The target is a BL00235/CARNS1 N-terminal domain-containing protein from Bartonella, possibly just one domain of it: MKKLALVCQRNAKLPFIFEAAKAANIELVMIYDIAENAPIQLPAAVTSTWQLPVFDHPDLALDVFAAGVKERNIGGVMTLCEEAIIWTALAAKKNQYSQY

The starting binder is an antibody Fv: VH: QVQLVQSGAEVKKPGASVKVSCKASGYTFSNDLIHWVRQAPGQGLEWMGRIALFIDYTKYAPRLQDRVTMTRDTSTSTVYMELSSLRSEDTAVYYCARSNLSDDLSLDVWGQGTTVTVSS VL: DVVMTQSPLSLPVTLGQPASISCKSSQSLVSGPGLNRLNWFQQRPGQSPRRLIYKASNRASGVPDRFSGSGSGTDFTLKISRVEAEDVGVYYCMQNYSNLWTFGQGTRLEIK

Predicted complex (target, then binder):
């Protein structure tokens, strides 16, 4: 089924979201910015990563994200990081994802 | 380590189209963007647009968007720039240049340039 | 569009002396704290451009340390501490702040 993009790994240590994705059999794509270190250890629910300039060049990141969602089978986007809320909302709107 | 090799010089008449290729050889990254930049004789650099090598993404300069088309062949790591309805003002050297979404986004590698001459 | 304005457009310099090139943008190029989306390129006669500086002050790999970039916001400077014969060419600033990238007009550096 469709994967869920999880933006910004700074607060991605919250195990509840990873356990909920595992329990619901939802695959996650971790989106991280160049200013963040590459993920070293990811839970099994995170099946791929995608480095995008979410903070570094947010408008370009929005365009590239929208262009790649079909190929990457992404059907939603969310974040646990306050600094990524606006970008993530714009990404969801641009791709007509549910706002719930 | 990445090299960009462009196709050879072209001579065209006004109203024709030209298609210039840019092949990325050596190591390429999944987040590579190829930009096209042109330079008319004795003039400065003009950014024309960009295309992602491995994602279906393009962005064109507004002044050229009605005449420029960029395409790619991922199997050969090659991008193409086609400019239609050529005018004498389109006489220029056309460069491709690389940037990467995962680094500084600057144009760090440049092709050798392709001279396009539009004359009757 | 973000307009990039270089000065001077022509810069004759005595060999061994310093050179300084100004680039001004029509809007701020700051994308984050200490992050300025301004680049400098060198184009030697008959050659493709090559990158000298990115993020306003970061020297690209293989660029001699006599080249330095500085500035913030809208005002940027490229300096060459001791001009050598191989530095002859045209220098361009470029902004990669907006989704549409633009270059300055270029500064022709010549040895007098």

The site spans a target loop containing P53, F55, D56 and H57, the helix that follows it with L60, D63, V64 and A67, and the nearby strand residue Q51. Binder residues are marked heavy-chain or light-chain, and numbering is sequential along each chain. All structures and outcomes here come from computation, and none has been measured.

## Mutant 1

Do heavy-chain N31T and F54H compromise recognition of the target?

Result: Yes, predicted recognition is severely compromised. Originally, heavy-chain N31 in CDR-H1 hydrogen-bonds to the backbone of target Q51, while heavy-chain F54 in CDR-H2 grazes target E71. The mutant cannot be placed reliably on the target, so its contacts offer no explanation. The starting design stays.

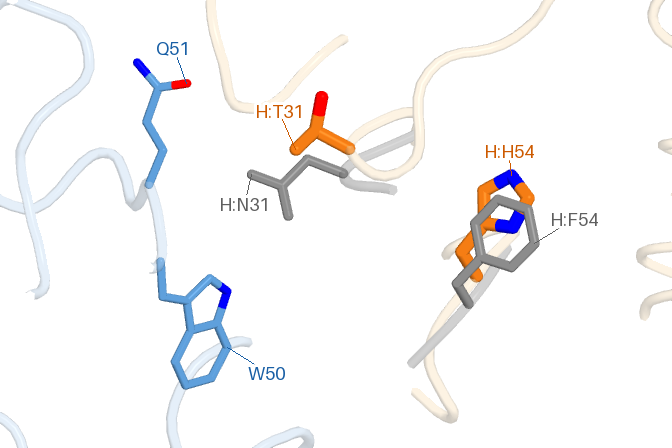
Heavy-chain N31T and F54H near target W50 and Q51, with old side chains gray, new ones orange and target residues blue. In every panel, a dashed line is a polar contact in that particular model; the text goes by what most predictions agree on, which may be fewer bonds.

## Mutant 2

Is this binder improved by heavy-chain I55L and light-chain P33R?

Result: It appears so; predicted binding strengthens. Heavy-chain I55 only skims the target, whereas leucine settles against target A67. In CDR-L1, light-chain P33 has no stable contact, but arginine lies against target A35 and F55, and light-chain S31 now meets target D56. Closer packing at the helix, the loop or both may explain the gain. Both mutations are carried forward.

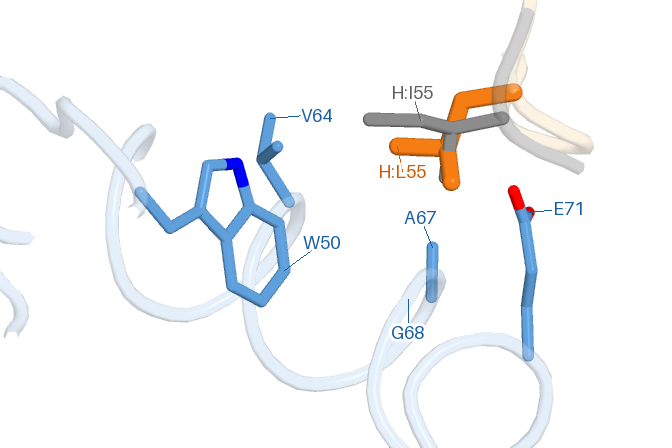
Heavy-chain I55L with target W50, V64, A67, G68 and E71.

## Mutant 3

Is binding lost with heavy-chain Y57F and D103N?

Result: Yes, predicted binding declines. Phenylalanine keeps the tyrosine's packing against target L60, D63, V64 and A67. In CDR-H3, asparagine gives up the aspartate's faint contact with target I34, and elsewhere light-chain R33 leaves target A35. These small shifts do not clearly explain the decline. Neither mutation is kept.

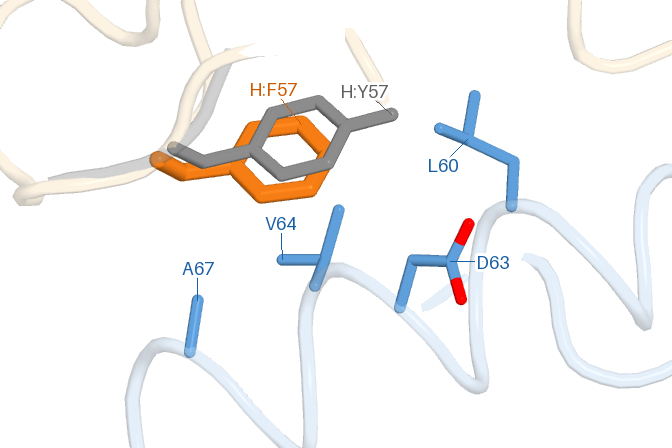
Heavy-chain Y57F with target L60, D63, V64 and A67.

## Mutant 4

Does heavy-chain D104T compromise recognition of the target?

Result: No, modelled recognition is essentially unaffected. The CDR-H3 aspartate brushes target H57, and threonine brushes both H57 and I34, while light-chain R33 loses its packing against target A35. The negative charge seems to contribute little in this setting. The best design so far is unchanged.

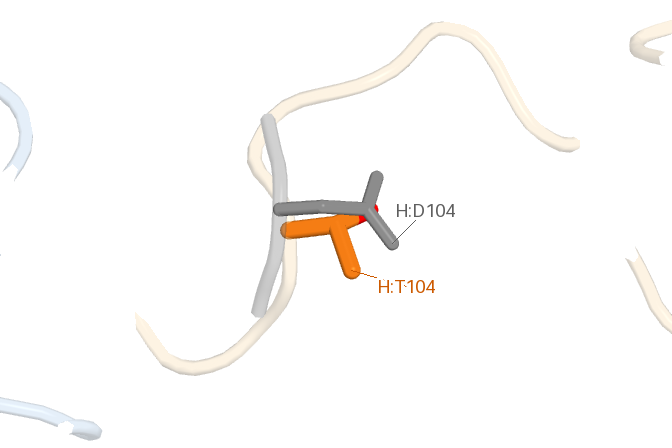
Heavy-chain D104T, with no target residue close enough to draw.

## Mutant 5

Is this binder improved by heavy-chain L101S and D103Q?

Result: It appears not; predicted binding worsens sharply. Heavy-chain L101 in CDR-H3 rests on target P53, L60 and V64, while heavy-chain D103 hardly reaches target I34. The mutant yields no trustworthy complex. A small, polar serine probably covers that hydrophobic patch poorly, although the glutamine may also contribute. Both are dropped.

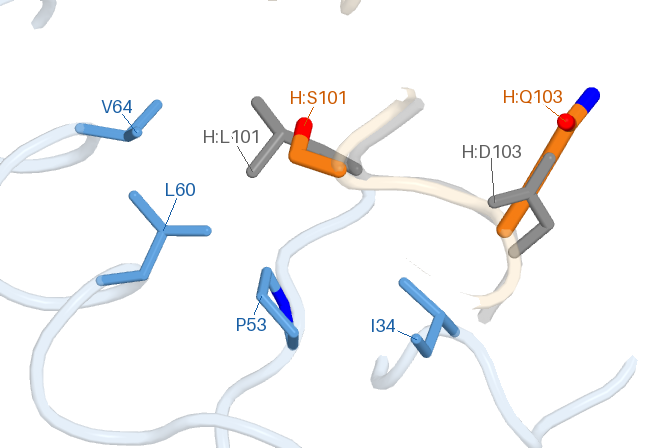
Heavy-chain L101S and D103Q with target I34, P53, L60 and V64.

## Mutant 6

Is binding lost with heavy-chain L33V and D104I?

Result: Yes, computed binding declines steeply. Heavy-chain L33 in CDR-H1 only grazes target L60, as heavy-chain D104 does target H57. Such slight contacts do not account for so large an effect, and the mutant has no dependable pose to inspect. The pair is discarded.

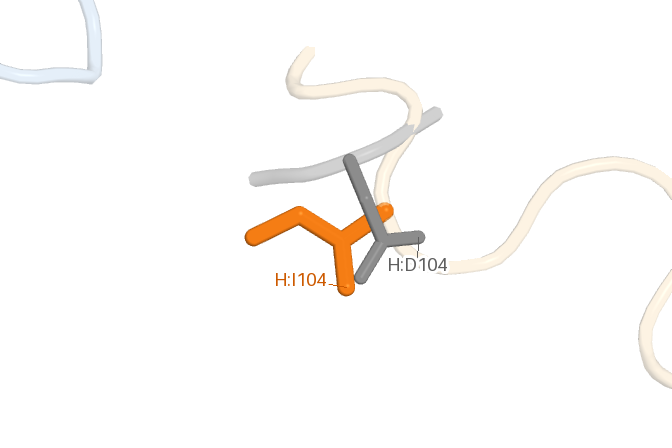
Heavy-chain D104I, with no target residue near enough to show.

## Mutant 7

Do heavy-chain L105F and light-chain L35V compromise recognition of the target?

Result: Yes, recognition is predicted to suffer. Heavy-chain L105 in CDR-H3 sits against target P53, H57 and L60, and phenylalanine loses the P53 contact. Light-chain position 35 in CDR-L1 skims target D56 with either side chain, and light-chain R33 comes off target A35. The rigid ring may fit less well between loop and helix, but its effect is not isolated. Neither mutation is kept.

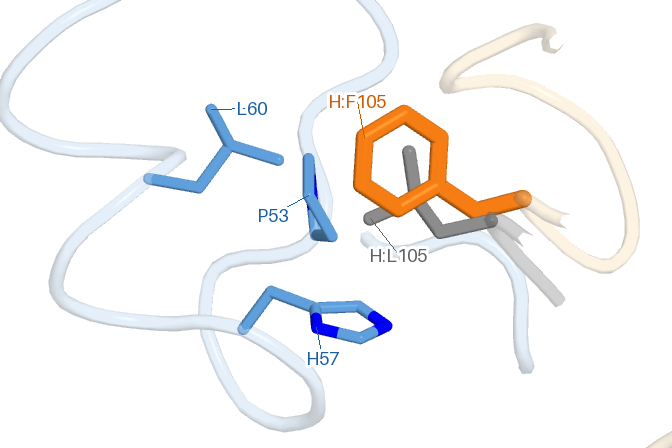
Heavy-chain L105F with target P53, H57 and L60.

## Mutant 8

Is this binder improved by heavy-chain Y57A and light-chain R37K?

Result: It appears not; modelled binding worsens. The tyrosine spans target L60, D63, V64 and A67, whereas alanine reaches only V64. In CDR-L1, lysine keeps the arginine's salt bridge to target D56 but loses its hydrogen bonds to H57 and the D56 backbone. Heavy-chain N31 and S102 also lose contacts with target Q51.

New salt bridges, from heavy-chain R50 to target D63 and light-chain R33 to target D56, apparently fail to compensate. Both mutations are dropped.

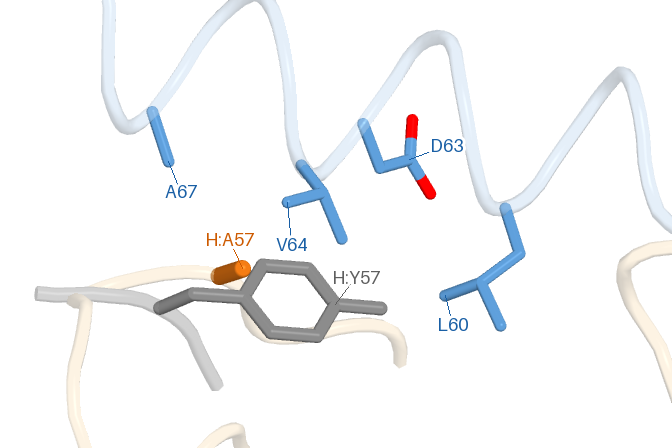
Heavy-chain Y57A with target L60, D63, V64 and A67.

## Mutant 9

Is binding lost with light-chain L35N?

Result: No, the prediction is a gain. Leucine scarcely meets target D56, but asparagine packs against it and forms a hydrogen bond. An amide can donate to a carboxylate, which neither leucine nor the earlier valine can do, and this probably explains the improvement. The mutation joins the best design so far.

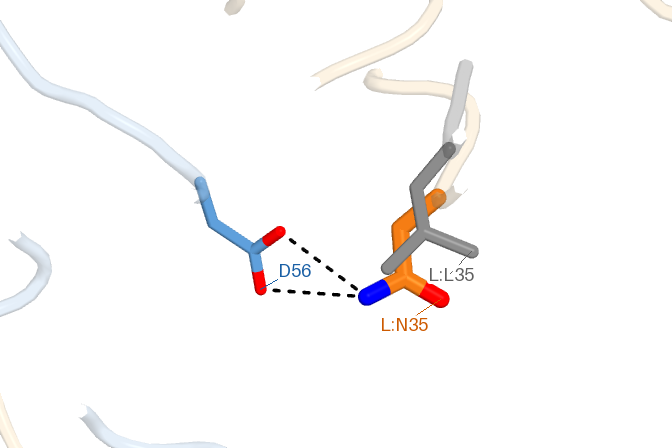
Light-chain L35N with target D56.

## Mutant 10

Does heavy-chain L101E compromise recognition of the target?

Result: Yes, computed recognition is badly compromised. Glutamate contacts target Q51 and P53, abandoning the leucine's hold on L60 and V64. Hydrogen bonds from heavy-chain S102 to target Q51 and light-chain N35 to target D56 disappear, and heavy-chain L105 leaves target P53. Heavy-chain D104 gains a hydrogen bond to target H57 but approaches the like-charged D56.

Together with the serine mutant, this suggests that the patch needs a hydrophobic partner. Leucine stays.

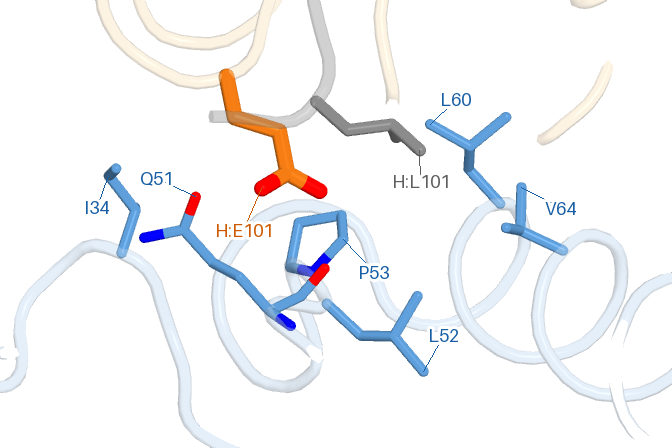
Heavy-chain L101E with target I34, Q51, L52, P53, L60 and V64.

## Mutant 11

Is this binder improved by light-chain R33N?

Result: It appears not; predicted binding hardly changes. In the best design so far, the arginine forms a salt bridge with target D33 and lies against F55. Asparagine keeps the F55 contact, packs against target D56 and hydrogen-bonds to target R10, D33 and D56. The two sets of polar contacts seem roughly equivalent, and arginine is retained.

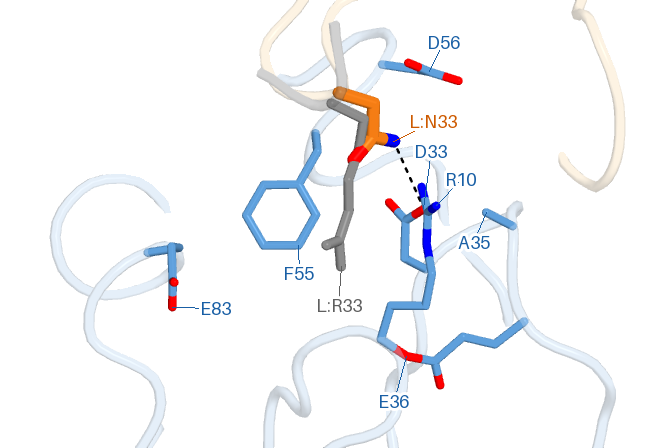
Light-chain R33N with nearby target residues, including R10, D33, F55 and D56.

## Mutant 12

Is binding lost with heavy-chain D103S and light-chain R37I?

Result: No, binding is expected to strengthen. Serine grazes target I34, where aspartate has no lasting contact. Isoleucine gives up the arginine's salt bridge to target D56 and its contacts with H57, and packs against D56 instead. Light-chain K55 in CDR-L2 now supplies a salt bridge to target D56, while light-chain Y97 in CDR-L3 closes against target D56 and P58.

This rearrangement may outweigh the lost contacts, though neither mutation can be credited alone. Both are carried forward.

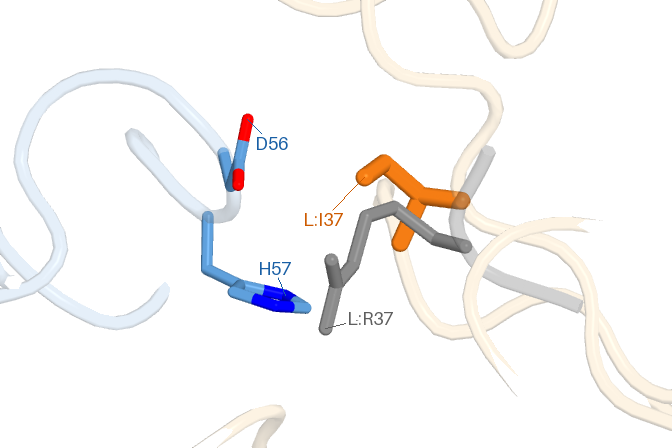
Light-chain R37I with target D56 and H57.

## Mutant 13

Do heavy-chain L105T and light-chain N96D compromise recognition of the target?

Result: No, predicted recognition is about the same. Threonine loses the leucine's packing against target P53, H57 and L60, and heavy-chain L33 and Y57 also leave target L60. In CDR-L3, aspartate preserves the asparagine's packing and backbone hydrogen bond with target H57, while the backbone of light-chain N99 gains a hydrogen bond to target D59. The contacts do not fully explain why the lost packing costs so little. Neither mutation is adopted.

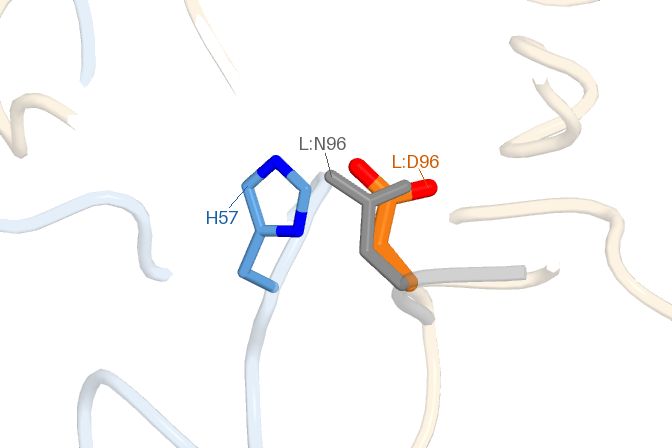
Light-chain N96D with target H57.

## Mutant 14

Is this binder improved by heavy-chain L55Y and Y57H?

Result: It appears not; computed binding worsens. Heavy-chain position 55 shifts its contact from target A67 to V64. Heavy-chain Y57 by now hydrogen-bonds to target D63 as well as lying along the helix, but histidine retains only the packing against D63. Heavy-chain F54 also leaves target V64. Reduced coverage of the helix is a likely cause, and the pair is dropped.

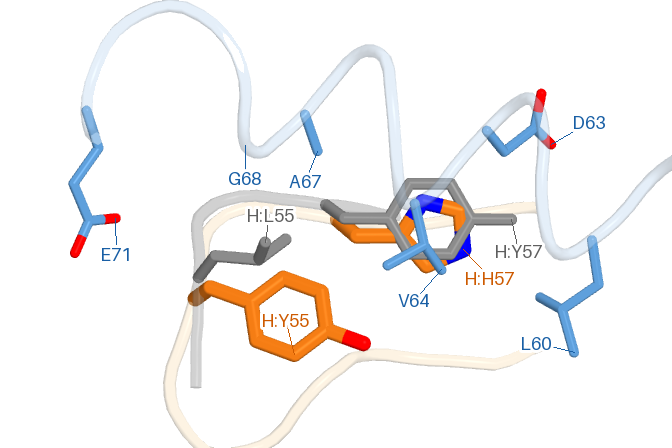
Heavy-chain L55Y and Y57H with target L60, D63, V64, A67, G68 and E71.

## Mutant 15

Is binding lost with heavy-chain L55A and light-chain N99P?

Result: Yes, modelled binding declines. Alanine still meets target A67 and proline still meets target D59, but proline cannot donate the asparagine's hydrogen bond to target D63. Heavy-chain Y57 loses its own bond to that aspartate, and both it and heavy-chain L101 leave target L60. New contacts from heavy-chain N31 and S102 around target W50 and Q51 seem too little to offset the looser hold on the helix. Neither mutation is kept.

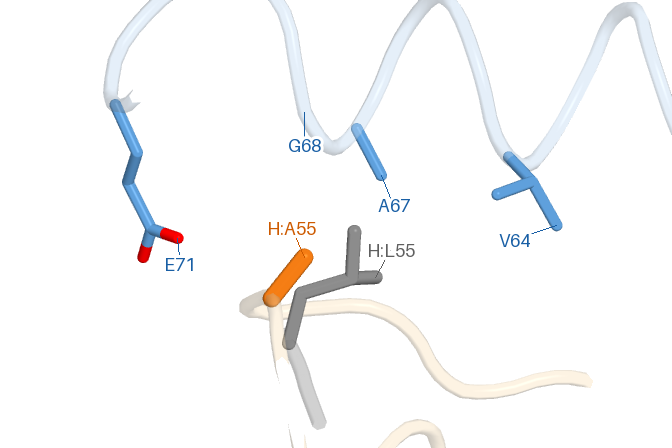
Heavy-chain L55A with target V64, A67, G68 and E71.

## Mutant 16

Do heavy-chain L33W and D104I compromise recognition of the target?

Result: Yes, predicted recognition is compromised. Tryptophan keeps the leucine's contact with target L60 and adds V64, but heavy-chain Y57 loses target V64, perhaps through crowding. Isoleucine lacks the backbone hydrogen bond that heavy-chain D104 now makes to target H57. Heavy-chain S102 loses its bond to target Q51, although light-chain R33 gains a salt bridge to target E36.

Both mutants containing heavy-chain D104I also alter heavy-chain L33, so the effects cannot be separated. The pair is discarded.

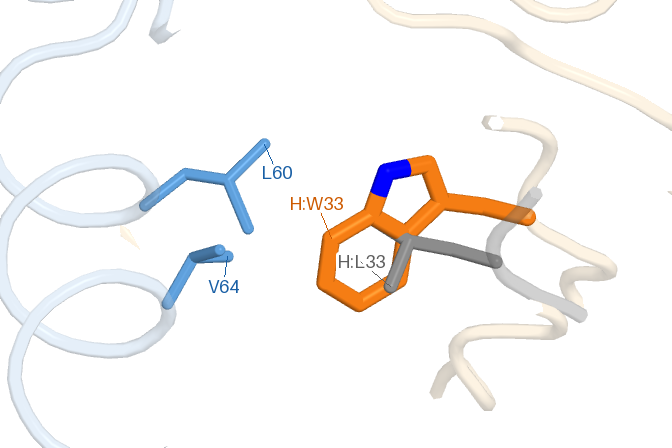
Heavy-chain L33W with target L60 and V64.

## The overall best

The best design is mutant 12, which carries heavy-chain I55L and D103S with light-chain P33R, L35N and R37I. Its interface is modelled with confidence, and its predicted binding is far better than that of the starting design.

Its sequence is: VH: QVQLVQSGAEVKKPGASVKVSCKASGYTFSNDLIHWVRQAPGQGLEWMGRIALFLDYTKYAPRLQDRVTMTRDTSTSTVYMELSSLRSEDTAVYYCARSNLSSDLSLDVWGQGTTVTVSS VL: DVVMTQSPLSLPVTLGQPASISCKSSQSLVSGRGNNILNWFQQRPGQSPRRLIYKASNRASGVPDRFSGSGSGTDFTLKISRVEAEDVGVYYCMQNYSNLWTFGQGTRLEIK

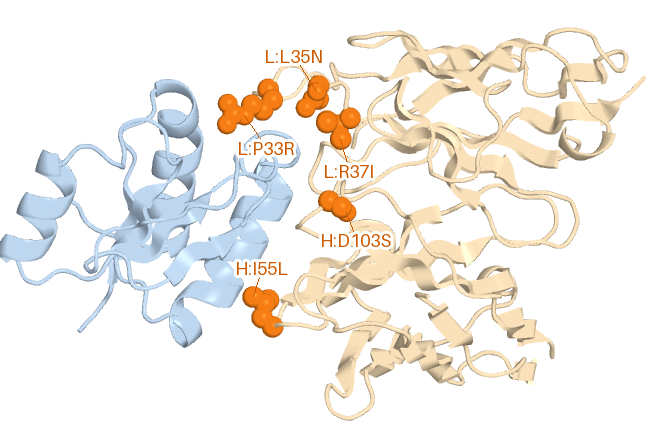
The final complex, with the target pale blue, the binder pale orange and side chains that differ from the start as orange spheres.

## What does this target want from a binder?

Over target P53, L60, V64 and A67, the predictions favor hydrophobic cover. The clearest case is leucine at heavy-chain 101. Paired mutations also support tyrosine at heavy-chain 57 and leucines at heavy-chain 33 and 55, with heavy-chain Y57 and light-chain N99 hydrogen-bonding to target D63.

Around target D56, they favor close packing and polar partners: asparagine at light-chain 35, and isoleucine at light-chain 37 with light-chain K55 supplying the positive charge. Light-chain 33 accepts either arginine or asparagine against target F55.

Above all, the predictions argue against a charged or small polar residue at heavy-chain 101. More tentatively, they disfavor trimming heavy-chain Y57, placing larger aromatic rings at heavy-chain 33, 55 or 105, and removing the hydrogen-bond donors facing target D63.